The target is epoxyqueuosine reductase QueH from Eubacteriales.

Target sequence: MNLLLHVCCGPCSLYVIDDIRETFKDCKITGMFANPNIHPYDEFQRRMENAQIALKNKDVPLVCVDDFDMEKWEKYEQDRKSRCKMCYTIRLERVADYAKENGFTHFTTTLLVSPYQDHEMIKEIGERFADKNDLIFVYRDFSKGFREGQKQAREMRLYRQKYCGCIKSLYEK

Starting minibinder sequence: MKTIEERYEEYYEAMSKENHELIGKKEVGLSKYFPDYWAVVYTFRSKKRPERRYRIRVVDEIER

Modelled complex:
Amino acid sequence: MNLLLHVCCGPCSLYVIDDIRETFKDCKITGMFANPNIHPYDEFQRRMENAQIALKNKDVPLVCVDDFDMEKWEKYEQDRKSRCKMCYTIRLERVADYAKENGFTHFTTTLLVSPYQDHEMIKEIGERFADKNDLIFVYRDFSKGFREGQKQAREMRLYRQKYCGCIKSLYEK
Amino acid sequence: MKTIEERYEEYYEAMSKENHELIGKKEVGLSKYFPDYWAVVYTFRSKKRPERRYRIRVVDEIER
């Protein structure tokens, strides 16, 4: 099993990596940071660097895409649900494309550790791109480990983010 | 205690060599939020998606 793990943030990855390793004993994990949705650029850089440190501590390789794009989110004028669908779609498409190009067999996302994310929508989008690319999207509800991941992040003194990531979410509740 | 080069080779093993071309290597300090860290950054061009740049970033702590 050769799995590409979409990494939305450092803290989110910690429990997910542990869970995958425990569940799939022979799984090779590579992380991919592909998050054009994180704004402003200072926050994008901070979260990318945080992910590098987190994955180093878990001995998991990380590839990064320098794909910062604030304008696309600033100009988005539809409701929050449609915006989040766009956001999931862009990120999961990039992960699936990279997985196909590089001989991965499976992919999943650290977004699934958050109880605040739309798990049904992520699953639908992930499975669609898996089918398109002859991959397997691994849906697991990692949210039971949300608090454990935050605890590990504190022990590693990682940055723990204050908002979802995009410019629109910065001003929302 | 793996070296930077050993870790790079492990990361590079996960990348398709026939589909990617190494186009740059540089040493960088991390941002002001991580002053005790540096990285070697390897930049690749995708042959199938030449507009895309992928970076293997091998991070380490600065020695005293």

All structures and binding effects here are computed, and only experiments could confirm them.

## Trial 1: L30F/R55N/D60E

Binder Leu30 rests against target Glu49, Arg55 forms a salt bridge with target Asp66, and Asp60 grazes target Lys56. What does L30F/R55N/D60E do?

It is predicted to impair binding severely. The binder shifts, Phe30 and Glu60 find no steady partners, and Asn55 moves its backbone hydrogen bond from target Cys64 to Asp66. The altered strand pairing may be responsible, though no single substitution can be blamed.

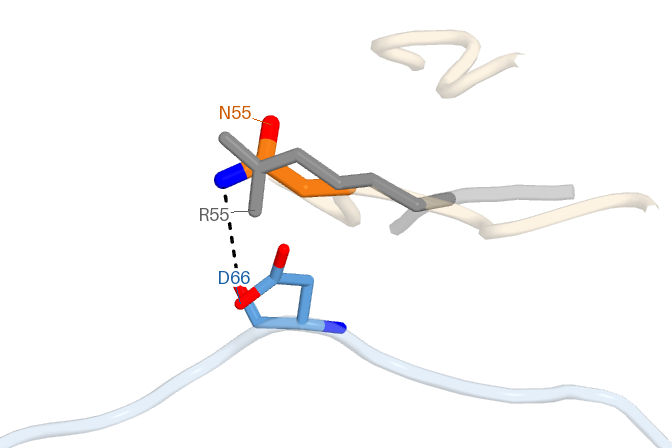
R55N near target Asp66, with the old binder overlaid on the new pose; old side chains are gray, new ones orange and target residues blue. Throughout, dashed lines are the polar contacts of just the one model drawn; the description keeps to bonds found in a majority of the models.

## Trial 2: K2G/N19G/R57A

Binder Lys2 pairs with target Asp59, Asn19 hydrogen-bonds to the target's Glu101 backbone, and Arg57 lies across target Met48, Gln52 and Cys64. How does trimming them with K2G/N19G/R57A fare?

The variant underperforms its parent, the best design so far, in silico. Neither glycine holds a contact, and Ala57 reaches only Gln52, so lost polar bonds and packing probably both contribute.

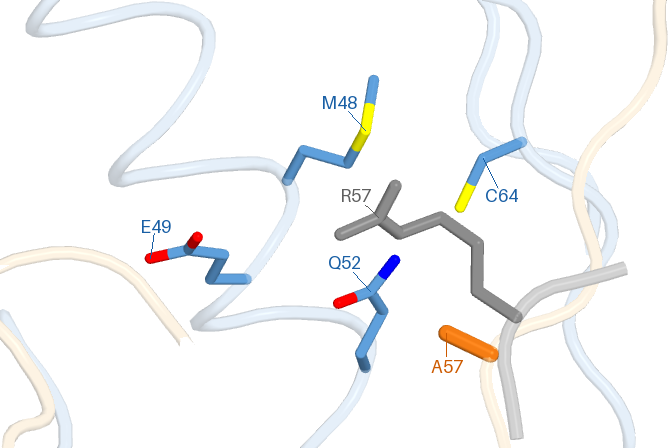
R57A with target Met48, Glu49, Gln52 and Cys64.

## Trial 3: F34R/Y37M

Binder Phe34 sits against Arg46, Glu49, Asn50 and Ile53 of a target helix, and binder Tyr37 also touches Ile53. What follows from F34R/Y37M?

The pair is predicted to be strongly deleterious. The binder cannot be placed reliably, leaving its contacts unknown. Plausibly, Ile53 loses its aromatic cover while target Arg46 repels the new arginine.

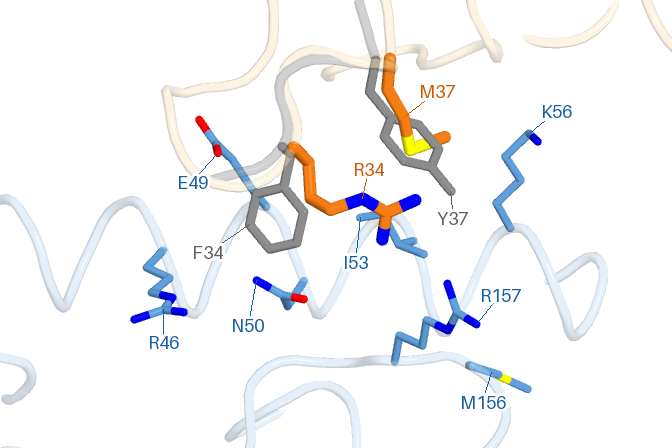
F34R/Y37M with target residues including Arg46, Glu49, Asn50 and Ile53.

## Trial 4: F34N/R49K/R57T

F34N/R49K/R57T changes binder Phe34 on that helix, Arg57 by target Gln52, and Arg49, which pairs with target Asp97. How does it compare?

It is predicted to impair binding. Asn34 hydrogen-bonds to target Glu49 but covers less helix, Lys49 leaves Asp97, and Thr57 retains only Gln52. Reduced packing is a likely cost.

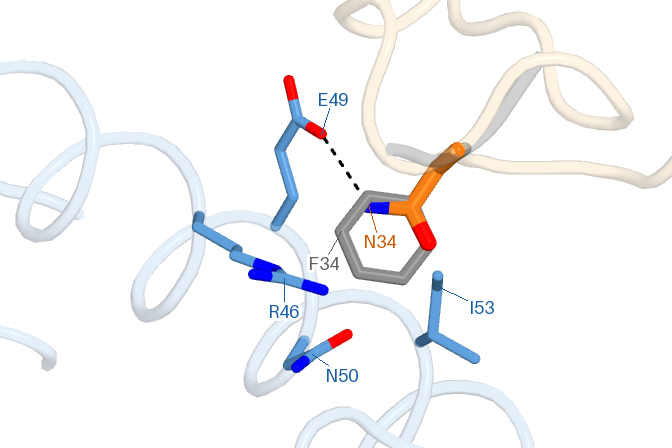
F34N with target Arg46, Glu49, Asn50 and Ile53.

## Trial 5: K2E/M15L/H20K

Binder Lys2 bridges to target Asp59, while Met15 and His20 brush target Tyr98 and Asn102. What happens with K2E/M15L/H20K?

The design underperforms badly in silico and yields no trustworthy binding arrangement. Glu2 might repel Asp59, but there are no contacts to separate the three effects.

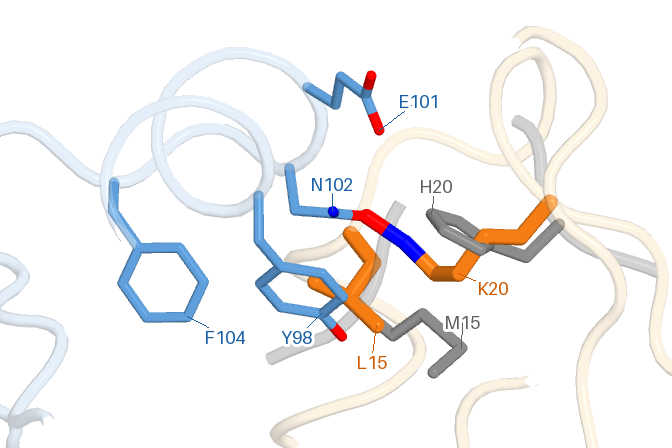
M15L/H20K with target Tyr98, Glu101, Asn102 and Phe104.

## Trial 6: Y33R

In a binder loop, Tyr33 hydrogen-bonds to target Asp42 and leans on target Arg46. What does a positive charge, Y33R, bring?

A large impairment of binding is predicted. Arg33 forms salt bridges with target Asp42 and Glu49, but also sits beside the positive Arg46. Repulsion and loss of the ring may outweigh the new pairs.

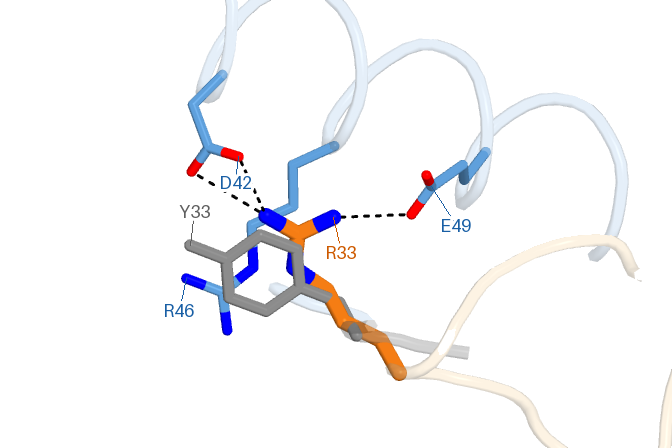
Y33R with target Asp42, Arg46 and Glu49.

## Trial 7: S31P/R49Q/R53L

Binder Ser31 hydrogen-bonds to target Glu49 through both backbone and side chain, Arg49 pairs with target Asp97, and Arg53 skims the target around Val65. Where does S31P/R49Q/R53L lead?

It is predicted to be highly deleterious. Pro31 and Gln49 lose their partners, and Leu53 stays peripheral. Proline has neither an amide hydrogen nor a hydroxyl to offer Glu49, which probably contributes.

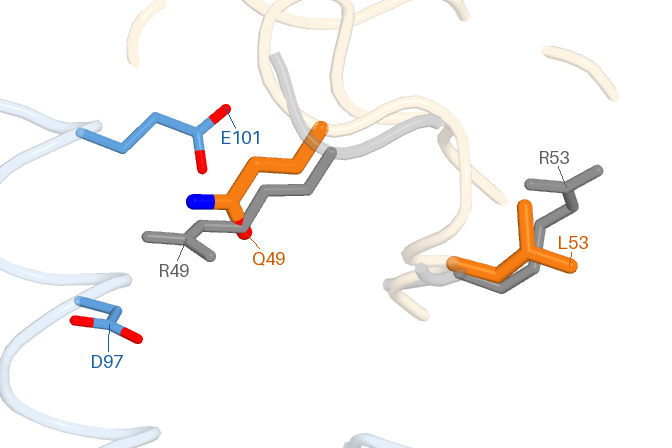
R49Q/R53L with target Asp97 and Glu101.

## Trial 8: Y54A/R55E

Binder Tyr54 contacts target Val65 and Tyr98, and its strand neighbor Arg55 pairs with target Asp66. What is the effect of Y54A/R55E?

The change is predicted to be neutral, and the parent stays. Ala54 makes only faint contact and the salt bridge disappears, but Glu55 keeps the backbone bond to target Cys64. Backbone pairing may matter more here than the side chains.

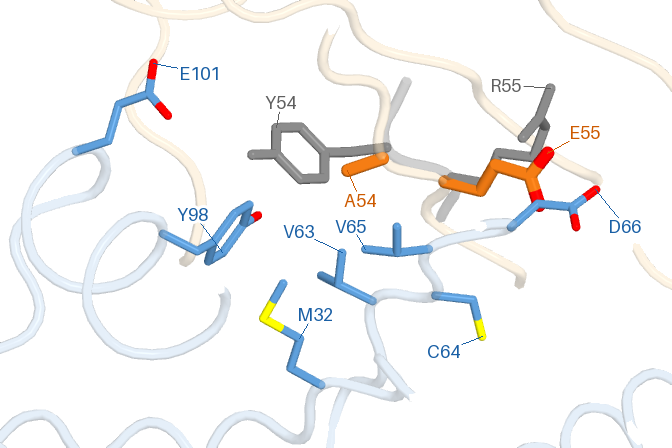
Y54A/R55E with target residues including Cys64, Val65, Asp66 and Tyr98.

## Trial 9: S16V

Binder loop residue Ser16 touches target Asn102 and bonds to it through the backbone. How does S16V perform?

It underperforms in silico. Val16 still touches Asn102, but without the hydrogen bond. Its branched side chain may restrict the shapes this loop can adopt.

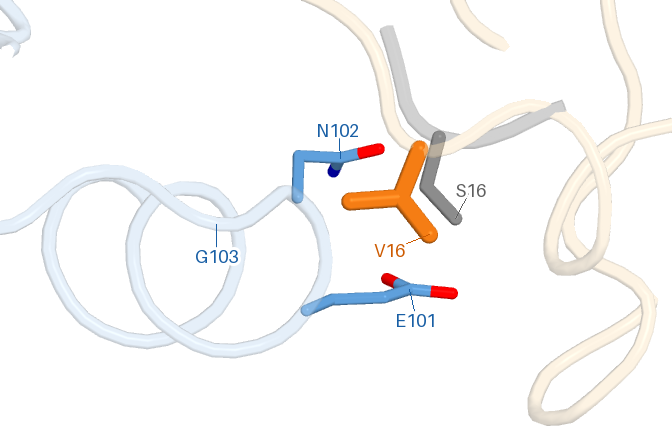
S16V with target Glu101, Asn102 and Gly103.

## Trial 10: S31T/R49K/R55N

Binder Ser31, Arg49 and Arg55 engage target Glu49, Asp97 and Asp66, respectively. What comes of S31T/R49K/R55N?

It is predicted to improve binding and becomes the parent. Thr31 keeps both hydrogen bonds and adds packing against Glu49, Lys49 holds the salt bridge, and Asn55 releases Asp66 while staying paired with target Cys64. Threonine's extra methyl may help, though its effect is not isolated.

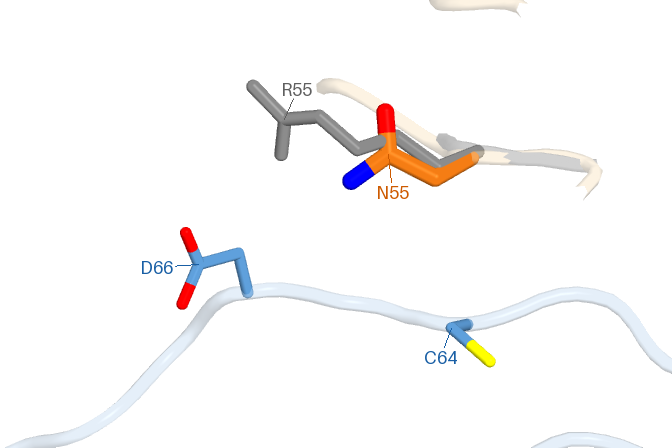
R55N with target Cys64 and Asp66.

## Trial 11: R57N

Binder Arg57 spans target Met48, Gln52 and Cys64, hydrogen-bonding to Gln52. What does a shorter polar residue, R57N, do?

The substitution is predicted to be strongly deleterious. Asn57 keeps the hydrogen bond but reaches only Gln52, as alanine and threonine did, suggesting that length matters here.

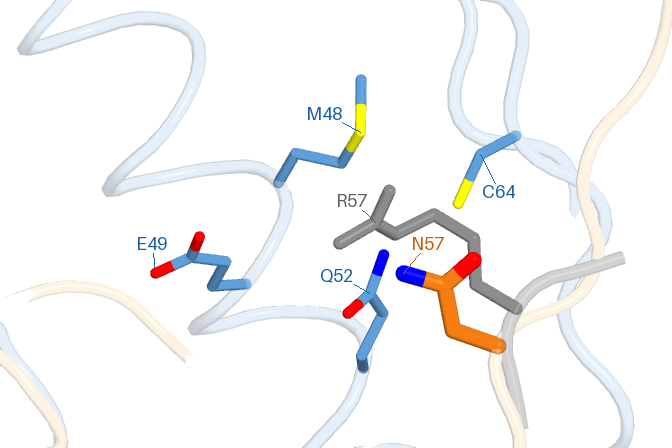
R57N with target Met48, Glu49, Gln52 and Cys64.

## Trial 12: G29L

Gly29, in the binder's first strand, has no lasting contact with the target. How does G29L fare?

It outperforms the parent in silico and is carried forward. Leu29 has no steady partner either, so contacts do not explain the gain. Replacing a flexible glycine might steady the strand.

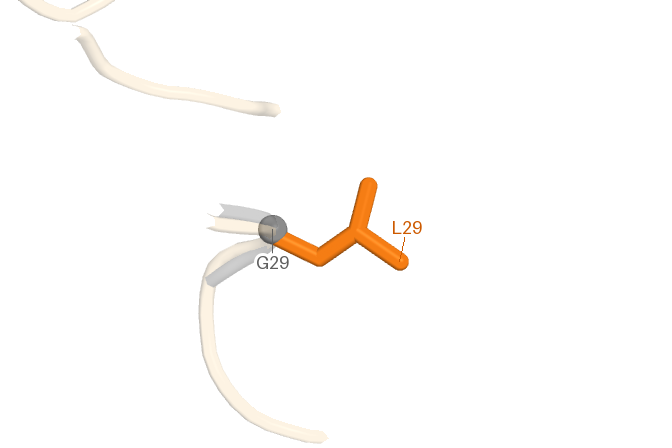
G29L, with no target residue near enough to draw.

## Trial 13: Y11V/Y37I/Y54V

Binder Tyr11 meets target Pro61 and Leu62, Tyr37 meets target Ile53, and Tyr54 meets target Val63, Val65 and Tyr98. What if Y11V/Y37I/Y54V makes them aliphatic?

Binding is predicted to be greatly impaired, and no reliable complex emerges. The smaller side chains may fall short of these surfaces. Since Y54A was tolerated alongside R55E, suspicion leans toward the other two positions.

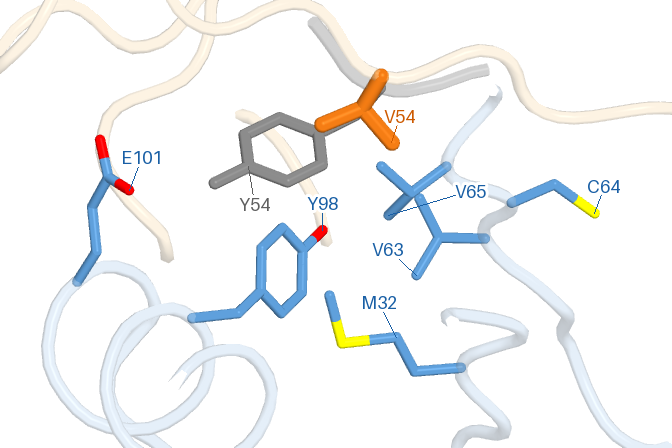
Y54V overlaid on the earlier design's pose, with target residues including Val63, Val65 and Tyr98.

## Trial 14: S16G/L30F

Binder Ser16 bonds to target Asn102, and Leu30 touches only target Glu49. What results from S16G/L30F?

The pair is predicted to be beneficial and joins the parent. Gly16 nearly lets go of Asn102, while binder Met15 gains contacts with target Val63 and Tyr98. Phe30 spreads over target Glu49, Gln52 and Ile53. Broader packing and a freer loop could both help, although Phe30 found no steady contact in the first trial, so context matters.

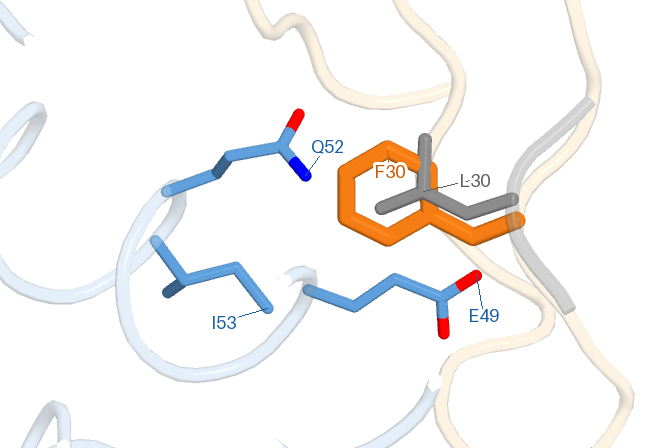
L30F with target Glu49, Gln52 and Ile53.

## Trial 15: G16P

Binder Gly16 now only grazes target Asn102. What does stiffening the loop with G16P do?

The variant underperforms by a wide margin in silico. Pro16 settles against Asn102 and new hydrogen bonds appear, but binder Ala14 leaves target Pro61 and Met15 loses its bond to target Tyr98. As with valine, a constrained backbone may fit poorly.

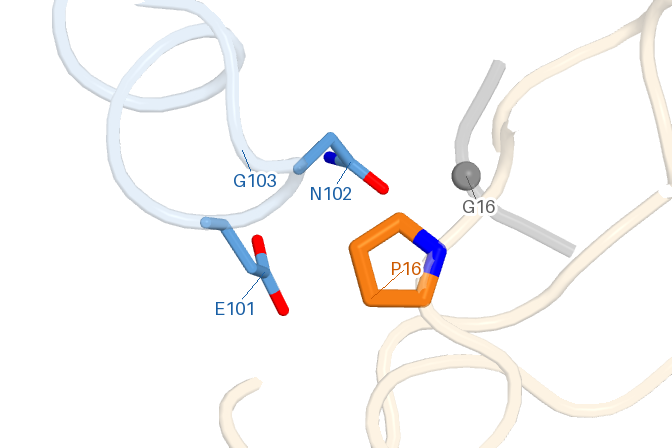
G16P with target Glu101, Asn102 and Gly103.

## Trial 16: R7W/F34W/N55F

Binder Arg7 lies against the like-charged target Lys56, Phe34 covers the target helix around Ile53, and Asn55 pairs with target Cys64. How do the larger rings of R7W/F34W/N55F perform?

They are predicted to impair binding sharply. Trp7 meets target Asp59, Trp34 adds target Leu158, and Phe55 lies across target Met48 and Cys64 through Asp66. However, binder Phe30, Tyr54 and Arg57 each lose some packing, so the bulk may displace neighbors.

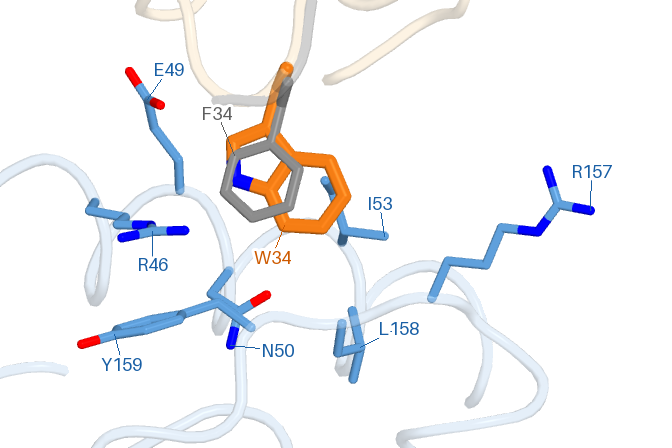
F34W with target residues including Glu49, Asn50, Ile53 and Leu158.

## The resulting design

The best design, from trial 14, carries S16G/G29L/L30F/S31T/R49K/R55N and far outperforms the start in silico, with a confidently predicted interface.

Final sequence: MKTIEERYEEYYEAMGKENHELIGKKEVLFTKYFPDYWAVVYTFRSKKKPERRYNIRVVDEIER

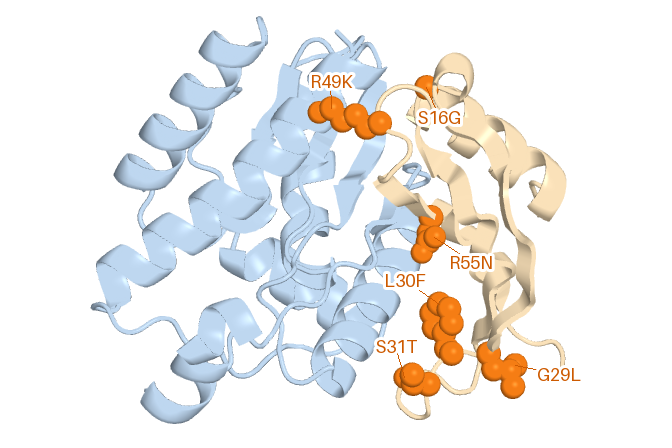
The final complex, with the target pale blue, the binder pale orange and side chains that differ from the start as orange spheres.

The predictions favor aromatic cover of the target helix from Asp42 to Ile53, supplied by binder Phe30, Tyr33, Phe34 and Tyr37, with a small hydroxyl residue at binder position 31 bonding to target Glu49. They also favor the long reach of binder Arg57 and backbone pairing between binder position 55 and target Cys64, where a salt bridge to target Asp66 appears dispensable. Elsewhere on the binder, they support leucine at 29, a small, flexible residue at 16 and, less certainly, Tyr11 against target Pro61.

They disfavor arginine beside target Arg46, shorter side chains at binder position 57, and valine or proline at 16. Proline at binder position 31 and several large rings added at once also look unfavorable, though that evidence comes only from combined substitutions.